# Residue replacements in a minibinder against an AsnC family regulator

The target is an AsnC family transcriptional regulator from Pseudomonadota, possibly a single domain of that protein.

Target sequence: MTFIVMVELERERIDQLDAFRRIVRKEVQVQQCYYVTGEADFTLICTARNMADFEALTQRLFFENANVRRFRTSVVMDRAKVGLSVSTEEE

The starting design was a minibinder of 88 residues.

Starting sequence: DIKVFRKNPSKRMERFAKKVIKILDPVLEKHRGEVITARVDVTPDHVTIYITVHSKEAYNDIMRAFEEIAADAKRNGNSVSLILPFER

Predicted complex (target, then binder):
Amino acid sequence: MTFIVMVELERERIDQLDAFRRIVRKEVQVQQCYYVTGEADFTLICTARNMADFEALTQRLFFENANVRRFRTSVVMDRAKVGLSVSTEEE
Amino acid sequence: DIKVFRKNPSKRMERFAKKVIKILDPVLEKHRGEVITARVDVTPDHVTIYITVHSKEAYNDIMRAFEEIAADAKRNGNSVSLILPFER
């Protein structure tokens, strides 16, 4: 199962942003993490075996982290296209 | 109370939205006071569920209810999405 999670922190000093990045980097189920513009600070791409596994992940990443003010979960219904490559071909 | 917004829904999507609401109602009632907003948008071919909560227990129960809704949608060829903000 794939989940997109937008995360908003309470405190956004550079050291606190780095602390969040370190937590996420240790978490195997977080496949991607982007520092983004807009209403959220980070956008995560998470995977889980099932809903119970995702529940345990959100407990570790968000509910146990006092600096997470708000997060918004979108359940991925279809992975229609996945990739990050940027073409450099102009010929 | 779940607010329902309609944009030219088909009869099929209206029936599906009623089923979605029937599954959600007991969960939202169980967590009354912890659900900030609840909204269902119904279009000709899609249902979007928006629920904002401020407790872990409400968040988890709504995710499990959506698992049921998503399974039903897959069995019947209906299209559904969940957007679930948690606010501390």

The site on the target comprises a helical surface from M51 to F63, a strand from R69 to V75, and nearby M1, F3 and M77. The binder laid its second helix across this surface and paired its fourth strand with the target's strand. All structures and binding effects described here were computed, and none was measured in a laboratory. Each round made replacements in the binder, working from the best design so far and being compared with it.

## Round 1: M63→F

The binder's M63, on the second helix, nestled among the target's F3, M51, F54 and V75. With phenylalanine there, the design ranked far lower. No reliable bound arrangement emerged, so the new contacts are unknown. A rigid ring may not fit where flexible methionine did.

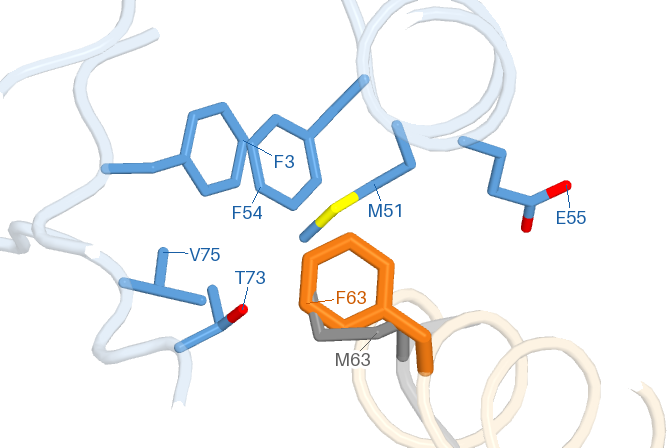
M63→F near the target's F3, M51, F54 and V75, with the old side chain gray, the new one orange and target residues blue. In every panel, a dashed line is a polar contact in that particular model; the text follows the consensus of the predictions, so the two can differ.

## Round 2: L84→Y, P85→F and E87→A

On the binder's fourth strand, L84 hydrogen-bonded backbone to backbone with target T73, P85 touched target R72, and E87 formed a salt bridge with target R70. The combination was predicted to be severely damaging, and its placement on the target was uncertain. Added bulk or the missing acid could be responsible.

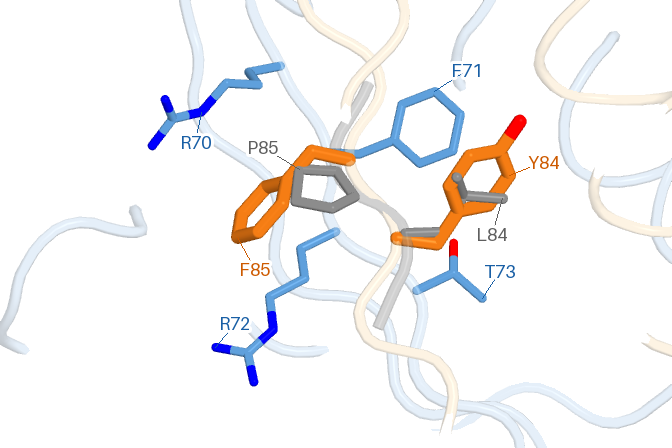
L84→Y and P85→F beside target residues R70 to T73.

## Round 3: M63→T, I83→N and F86→W

Binder M63 occupied the target's hydrophobic patch around F3, and I83 rested on target R72. Binder F86 lay against the target's F63 and F71, also pairing with the backbone of F71. The result was a large predicted loss, again without a dependable model of the complex. Shrinking one hydrophobic contact while enlarging another may have spoiled the fit.

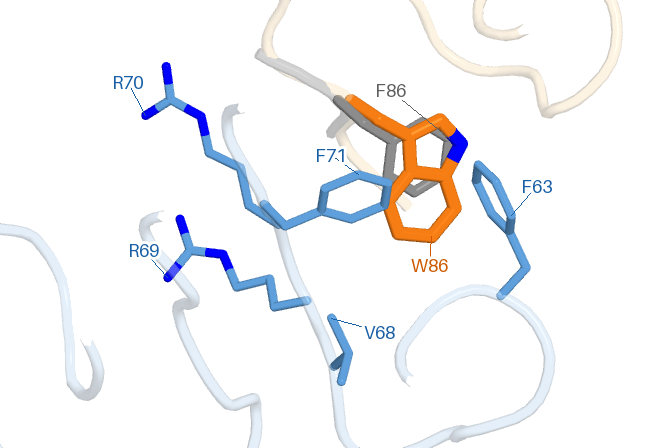
F86→W with the target's F63 and F71.

## Round 4: P85→D

The binder's P85 sat in the pairing strand, against target R72. Aspartate came out far ahead in the prediction and was carried forward.

D85 formed salt bridges with the target's R70 and R72, and binder L82 gained packing and backbone hydrogen bonding with target V75. Neighbouring side chains on one face of a strand lie two residues apart, so a single acid can reach both arginines. Removing proline, which fits poorly in strands, may also have helped the pairing extend.

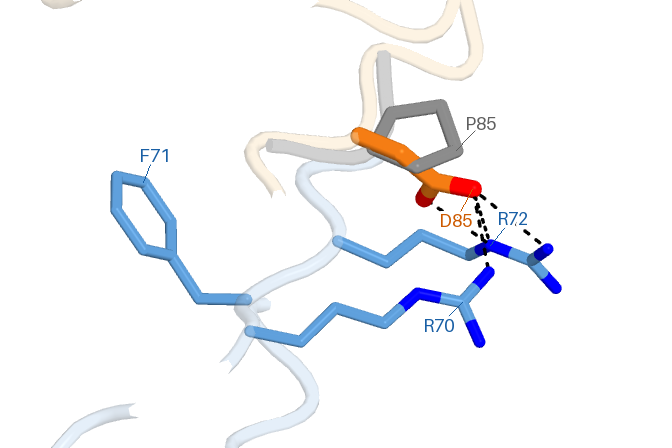
P85→D next to the target's R70 and R72.

## Round 5: K56→L, I83→Q and L84→S

Binder K56, on the second helix, hydrogen-bonded to target Q59 and leaned on target F63, while I83 and L84 met the target's R72 and T73. This set was far inferior by the score.

The strand contacts survived, but L56 could only pack against Q59 and F63. Binder Y59 also lost target F63, and binder M63 lost target V75. The missing hydrogen bond is a plausible cause, though this round did not isolate it.

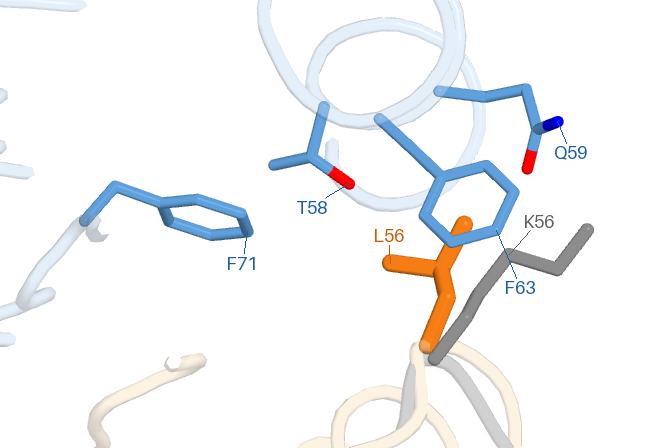
K56→L near the target's Q59 and F63.

## Round 6: E67→D

The binder's E67, further along the helix, touched target M51. The shorter acid was predicted to be tolerated, with essentially no change, and was not kept. D67 still reached M51, suggesting that this contact did not depend on the length of the acid.

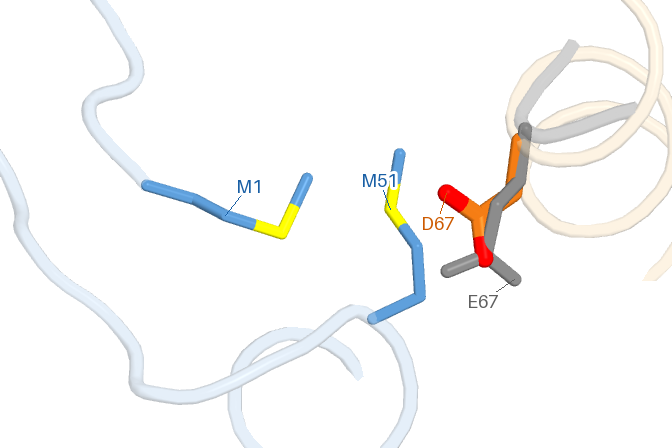
E67→D with the target's M1 and M51.

## Round 7: K56→W

This replacement removed only the binder lysine that bonded to target Q59 and lay on target F63. The design fell far behind in the prediction.

W56 touched both residues without the hydrogen bond, and binder L82 lost its hold on target V75. A large aromatic surface apparently could not substitute for lysine's polar tip.

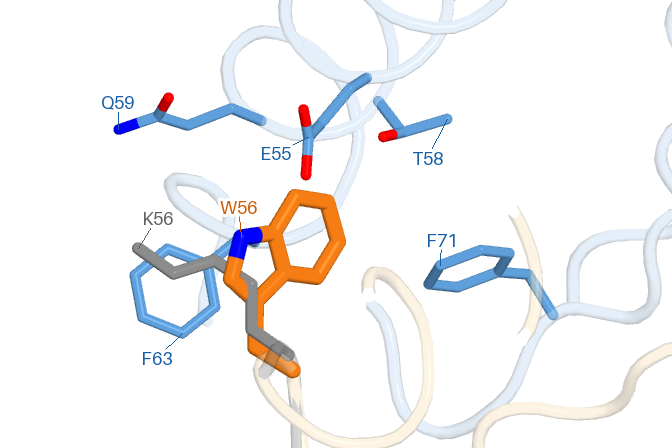
K56→W beside the target's Q59 and F63.

## Round 8: Y59→Q, N60→S and R88→K

Binder Y59 packed against the target's F63, F71 and T73 and hydrogen-bonded to T73, while N60 touched target E55. The binder's terminal R88 bonded to the target backbone at F62, N65, V68 and R69. Together the replacements ranked lower.

S60 formed a hydrogen bond to E55, but Q59 lost T73 and K88 lost F62. Binder D85 also gave up its bridge to target R70. Arginine's broad head can span more backbone oxygens than lysine's amine, which may explain part of the loss.

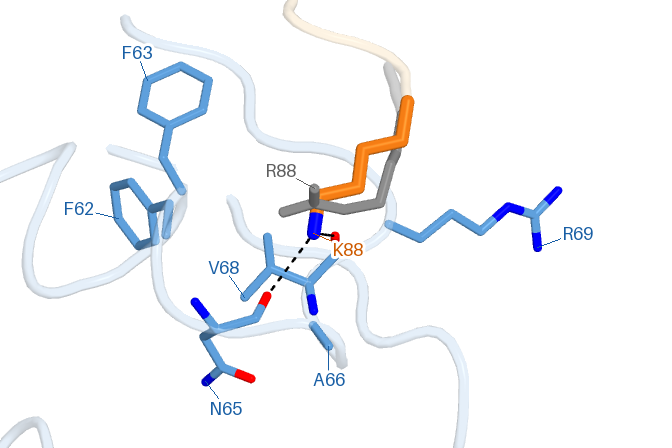
R88→K among the target's F62, N65, V68 and R69.

## Round 9: Y59→L

Here binder Y59, with its ring against the target's F63 and F71 and its hydrogen bond to T73, was replaced alone. Leucine was inferior by the score.

It retained only F71, and binder L82 parted from target V75. Hydrophobicity alone seems insufficient here, with tyrosine's reach and hydroxyl probably both contributing.

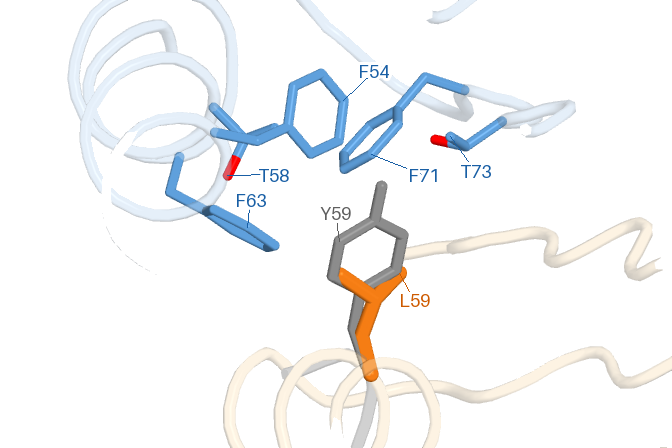
Y59→L with the target's F63, F71 and T73.

## Round 10: V20→A, N60→F and F86→Y

Binder V20, in the first helix, had no lasting contact with the target. N60 touched target E55, and F86 met the target's F63 and F71. The combination gave a predicted loss.

A20 stayed out of the interface, F60 added contact with target F63, and Y86 kept the old interactions. These contacts do not explain the decline, although shortening V20 might have loosened the binder's own fold.

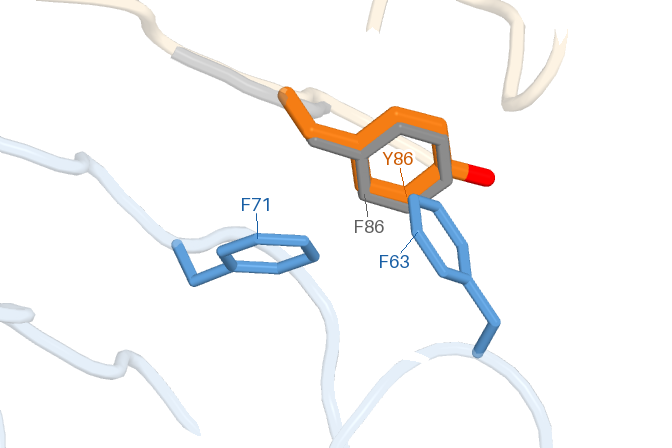
F86→Y against the target's F63 and F71.

## Round 11: L82→P

The binder's L82 packed against target V75 and paired with its backbone. Proline ranked about level and was not adopted.

P82 preserved both interactions and reached target M77; since proline has no backbone NH, the hydrogen bond presumably used its carbonyl. Elsewhere, binder E67 and A70 gained contacts while M63 and F66 lost some, perhaps cancelling out.

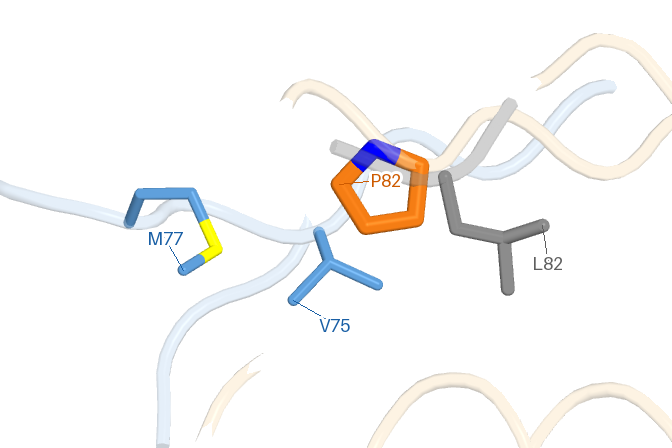
L82→P near the target's V75 and M77.

## Round 12: Y59→S, R64→S and I83→W

Binder Y59 spanned the target's F63, F71 and T73, R64 formed a salt bridge with target E55, and I83 lay on target R72. The design ranked far lower.

The serines only grazed the target, S59 at F63 and S64 at E55. W83 stayed on R72, but binder L82 lost target V75. Stripping long side chains from the helix probably removed too much of its grip.

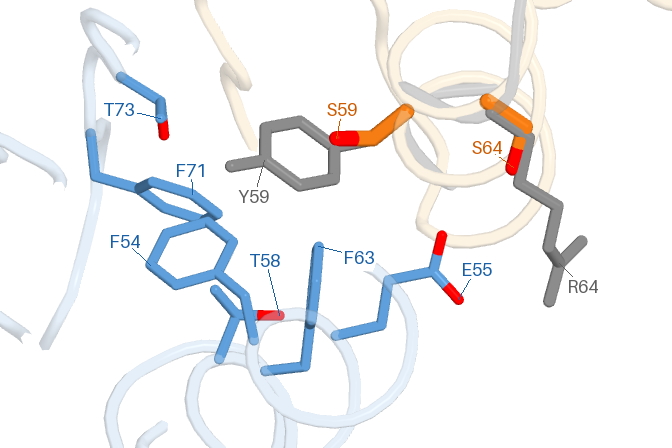
Y59→S and R64→S facing the target's E55, F63, F71 and T73.

## Round 13: N60→M, I83→M and L84→R

The binder's N60 and I83 touched the target's E55 and R72, respectively, and L84 paired with the backbone of target T73. A large predicted loss followed.

The old contacts remained, M60 reached target F63, and R84 added a hydrogen bond to T73. However, binder R64 lost its bridge to E55, and binder F66 left the target's V75 and M77. The new contacts may have come at the price of a shifted helix.

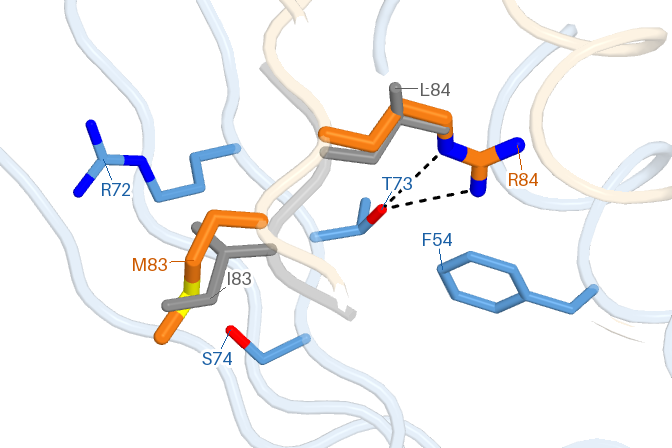
L84→R and I83→M alongside the target's R72, T73 and S74.

## Round 14: K56→V, Y59→M and R64→H

Each of these binder helix residues had a polar partner on the target: K56 had Q59, Y59 had T73 and R64 had E55. Replacing them together was predicted to be heavily damaging.

V56 and M59 kept aromatic neighbours but lost their hydrogen bonds, and H64 offered E55 a hydrogen bond in place of a salt bridge. The helix seems to need polar anchors as well as packing.

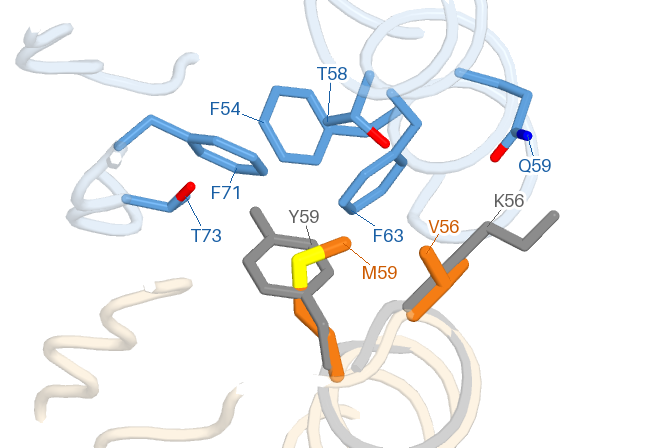
Y59→M and K56→V near the target's Q59, F63, F71 and T73.

## Round 15: L84→Q

Binder L84 engaged target T73 through its backbone. Glutamine was neutral in the prediction and was not retained. The backbone bond persisted, although binder Y59 stopped packing on T73. A main-chain contact can survive a change of side chain, which probably explains the tolerance.

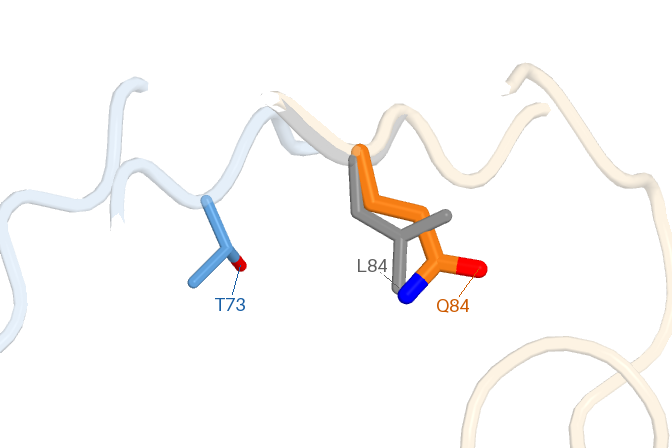
L84→Q opposite the target's T73.

## Round 16: D85→H

The binder's D85 bridged the target's R70 and R72. Histidine came out behind in the prediction.

H85 touched R72 without either salt bridge, and binder L82 lost its backbone bond to target V75. Histidine appears to be a poorer partner for the arginine pair.

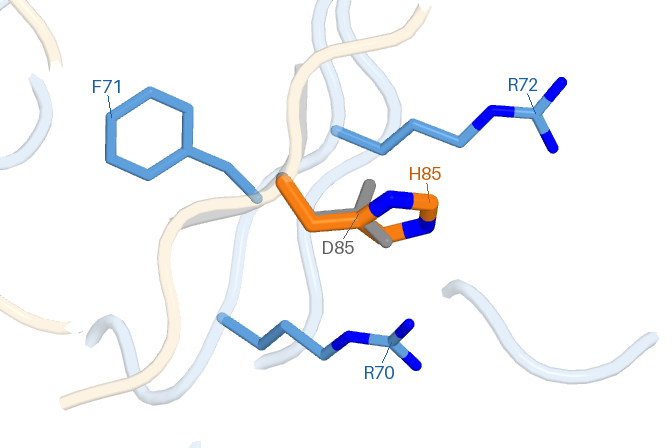
D85→H beside the target's R70 and R72.

## Round 17: L82→F, D85→Q and F86→Y

Along the binder's strand, L82 held target V75, D85 bridged the target's arginines, and F86 met target F63 and F71. The combination ranked about the same and was not carried forward.

Q85 touched R70 and R72 and hydrogen-bonded to R72, F82 added target M77, and Y86 preserved its contacts. Binder F66 lost target V75 and M77. A negative charge at 85 was thus dispensable in this combination, perhaps because the hydrogen bond and added packing compensated.

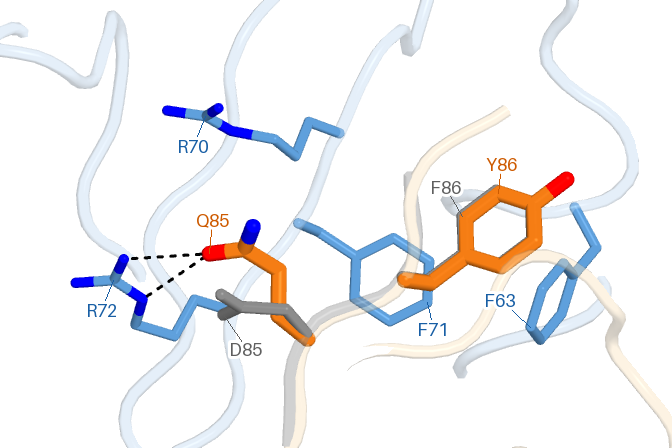
F86→Y and D85→Q with the target's F63, R70, F71 and R72.

## Round 18: K56→L

Binder K56, hydrogen-bonded to target Q59 and resting on target F63, now became leucine with no accompanying change. The design was far inferior by the score.

L56 packed on both residues without bonding to Q59, and binder L82 lost target V75. This replacement alone could account for a loss like that of round 5. As with tryptophan and valine, the missing polar tip is the likely reason.

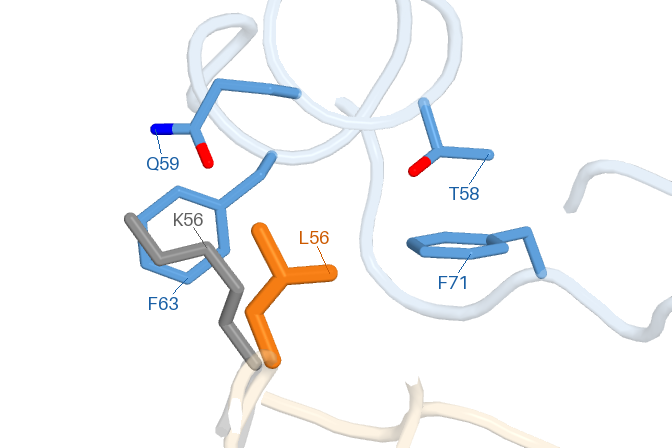
K56→L against the target's Q59 and F63.

## Round 19: N60→Y, E67→M and L84→T

Binder N60 touched target E55, E67 touched target M51, and L84 paired with target T73. The combination was predicted to be advantageous and became the best design so far.

Y60 packed against the target's E55 and F63 and hydrogen-bonded to T58 and the backbone of E55. M67 settled on the target's M1, F3 and V75, while T84 maintained the strand pairing. Binder A70, K74 and V80 gathered around target M77 as F66 left it.

Tyrosine made hydrogen bonds that phenylalanine and methionine at 60 had not, methionine at 67 suited its nonpolar surroundings, and threonine favors strands. Any of these may have contributed, since none was tried alone.

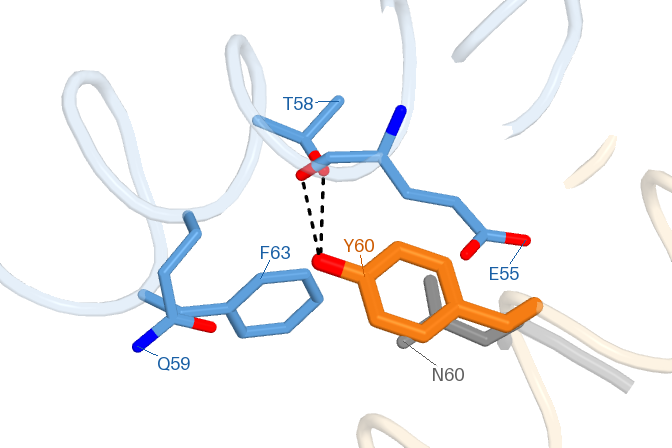
N60→Y among the target's E55, T58, Q59 and F63.

## The final design

The best design overall carried P85→D from round 4 and N60→Y, E67→M and L84→T from round 19. It ranked far higher than the start, and its interface was predicted with confidence.

Final sequence: DIKVFRKNPSKRMERFAKKVIKILDPVLEKHRGEVITARVDVTPDHVTIYITVHSKEAYYDIMRAFMEIAADAKRNGNSVSLITDFER

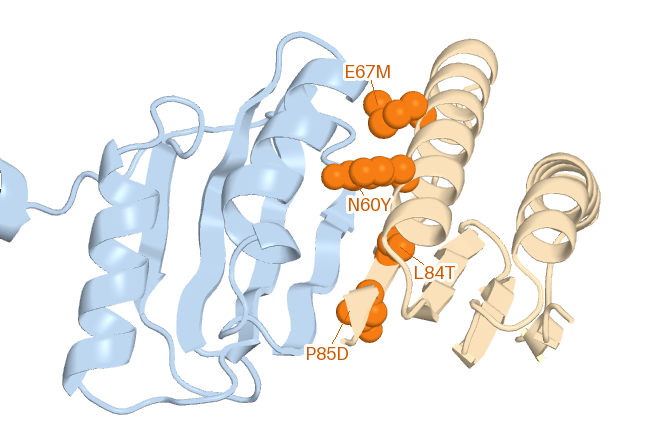
The final complex, with the target pale blue, the binder pale orange and the side chains that differ from the start as orange spheres.

## What this target wants from a binder

The predictions favor a strand paired with the target's backbone from F71 to V75. Aspartate at binder position 85, facing target R70 and R72, gave the clearest single gain, though glutamine held level in one combination. Phenylalanine at binder 86 covered the target's F63 and F71, and arginine at 88 reached the backbone of the adjoining loop. Binder positions 82 and 84 accepted some variety while keeping their backbone bonds.

On the binder's helix, the predictions favor side chains that combine packing with a polar bond: lysine at 56 for target Q59, tyrosine at 59 for target T73, and arginine at 64 for target E55, though the last was changed only in combinations. Methionine at binder 63 suited the target's hydrophobic patch around F3 and M51. Tyrosine at 60 and methionine at 67 extended the interface, with support only as a set alongside threonine at 84.

The predictions argue against hydrophobic replacements for binder K56, smaller side chains in place of Y59, phenylalanine at 63, and proline or histidine at 85. Added contacts did not reliably bring a predicted gain, especially when existing hydrogen bonds or salt bridges were lost.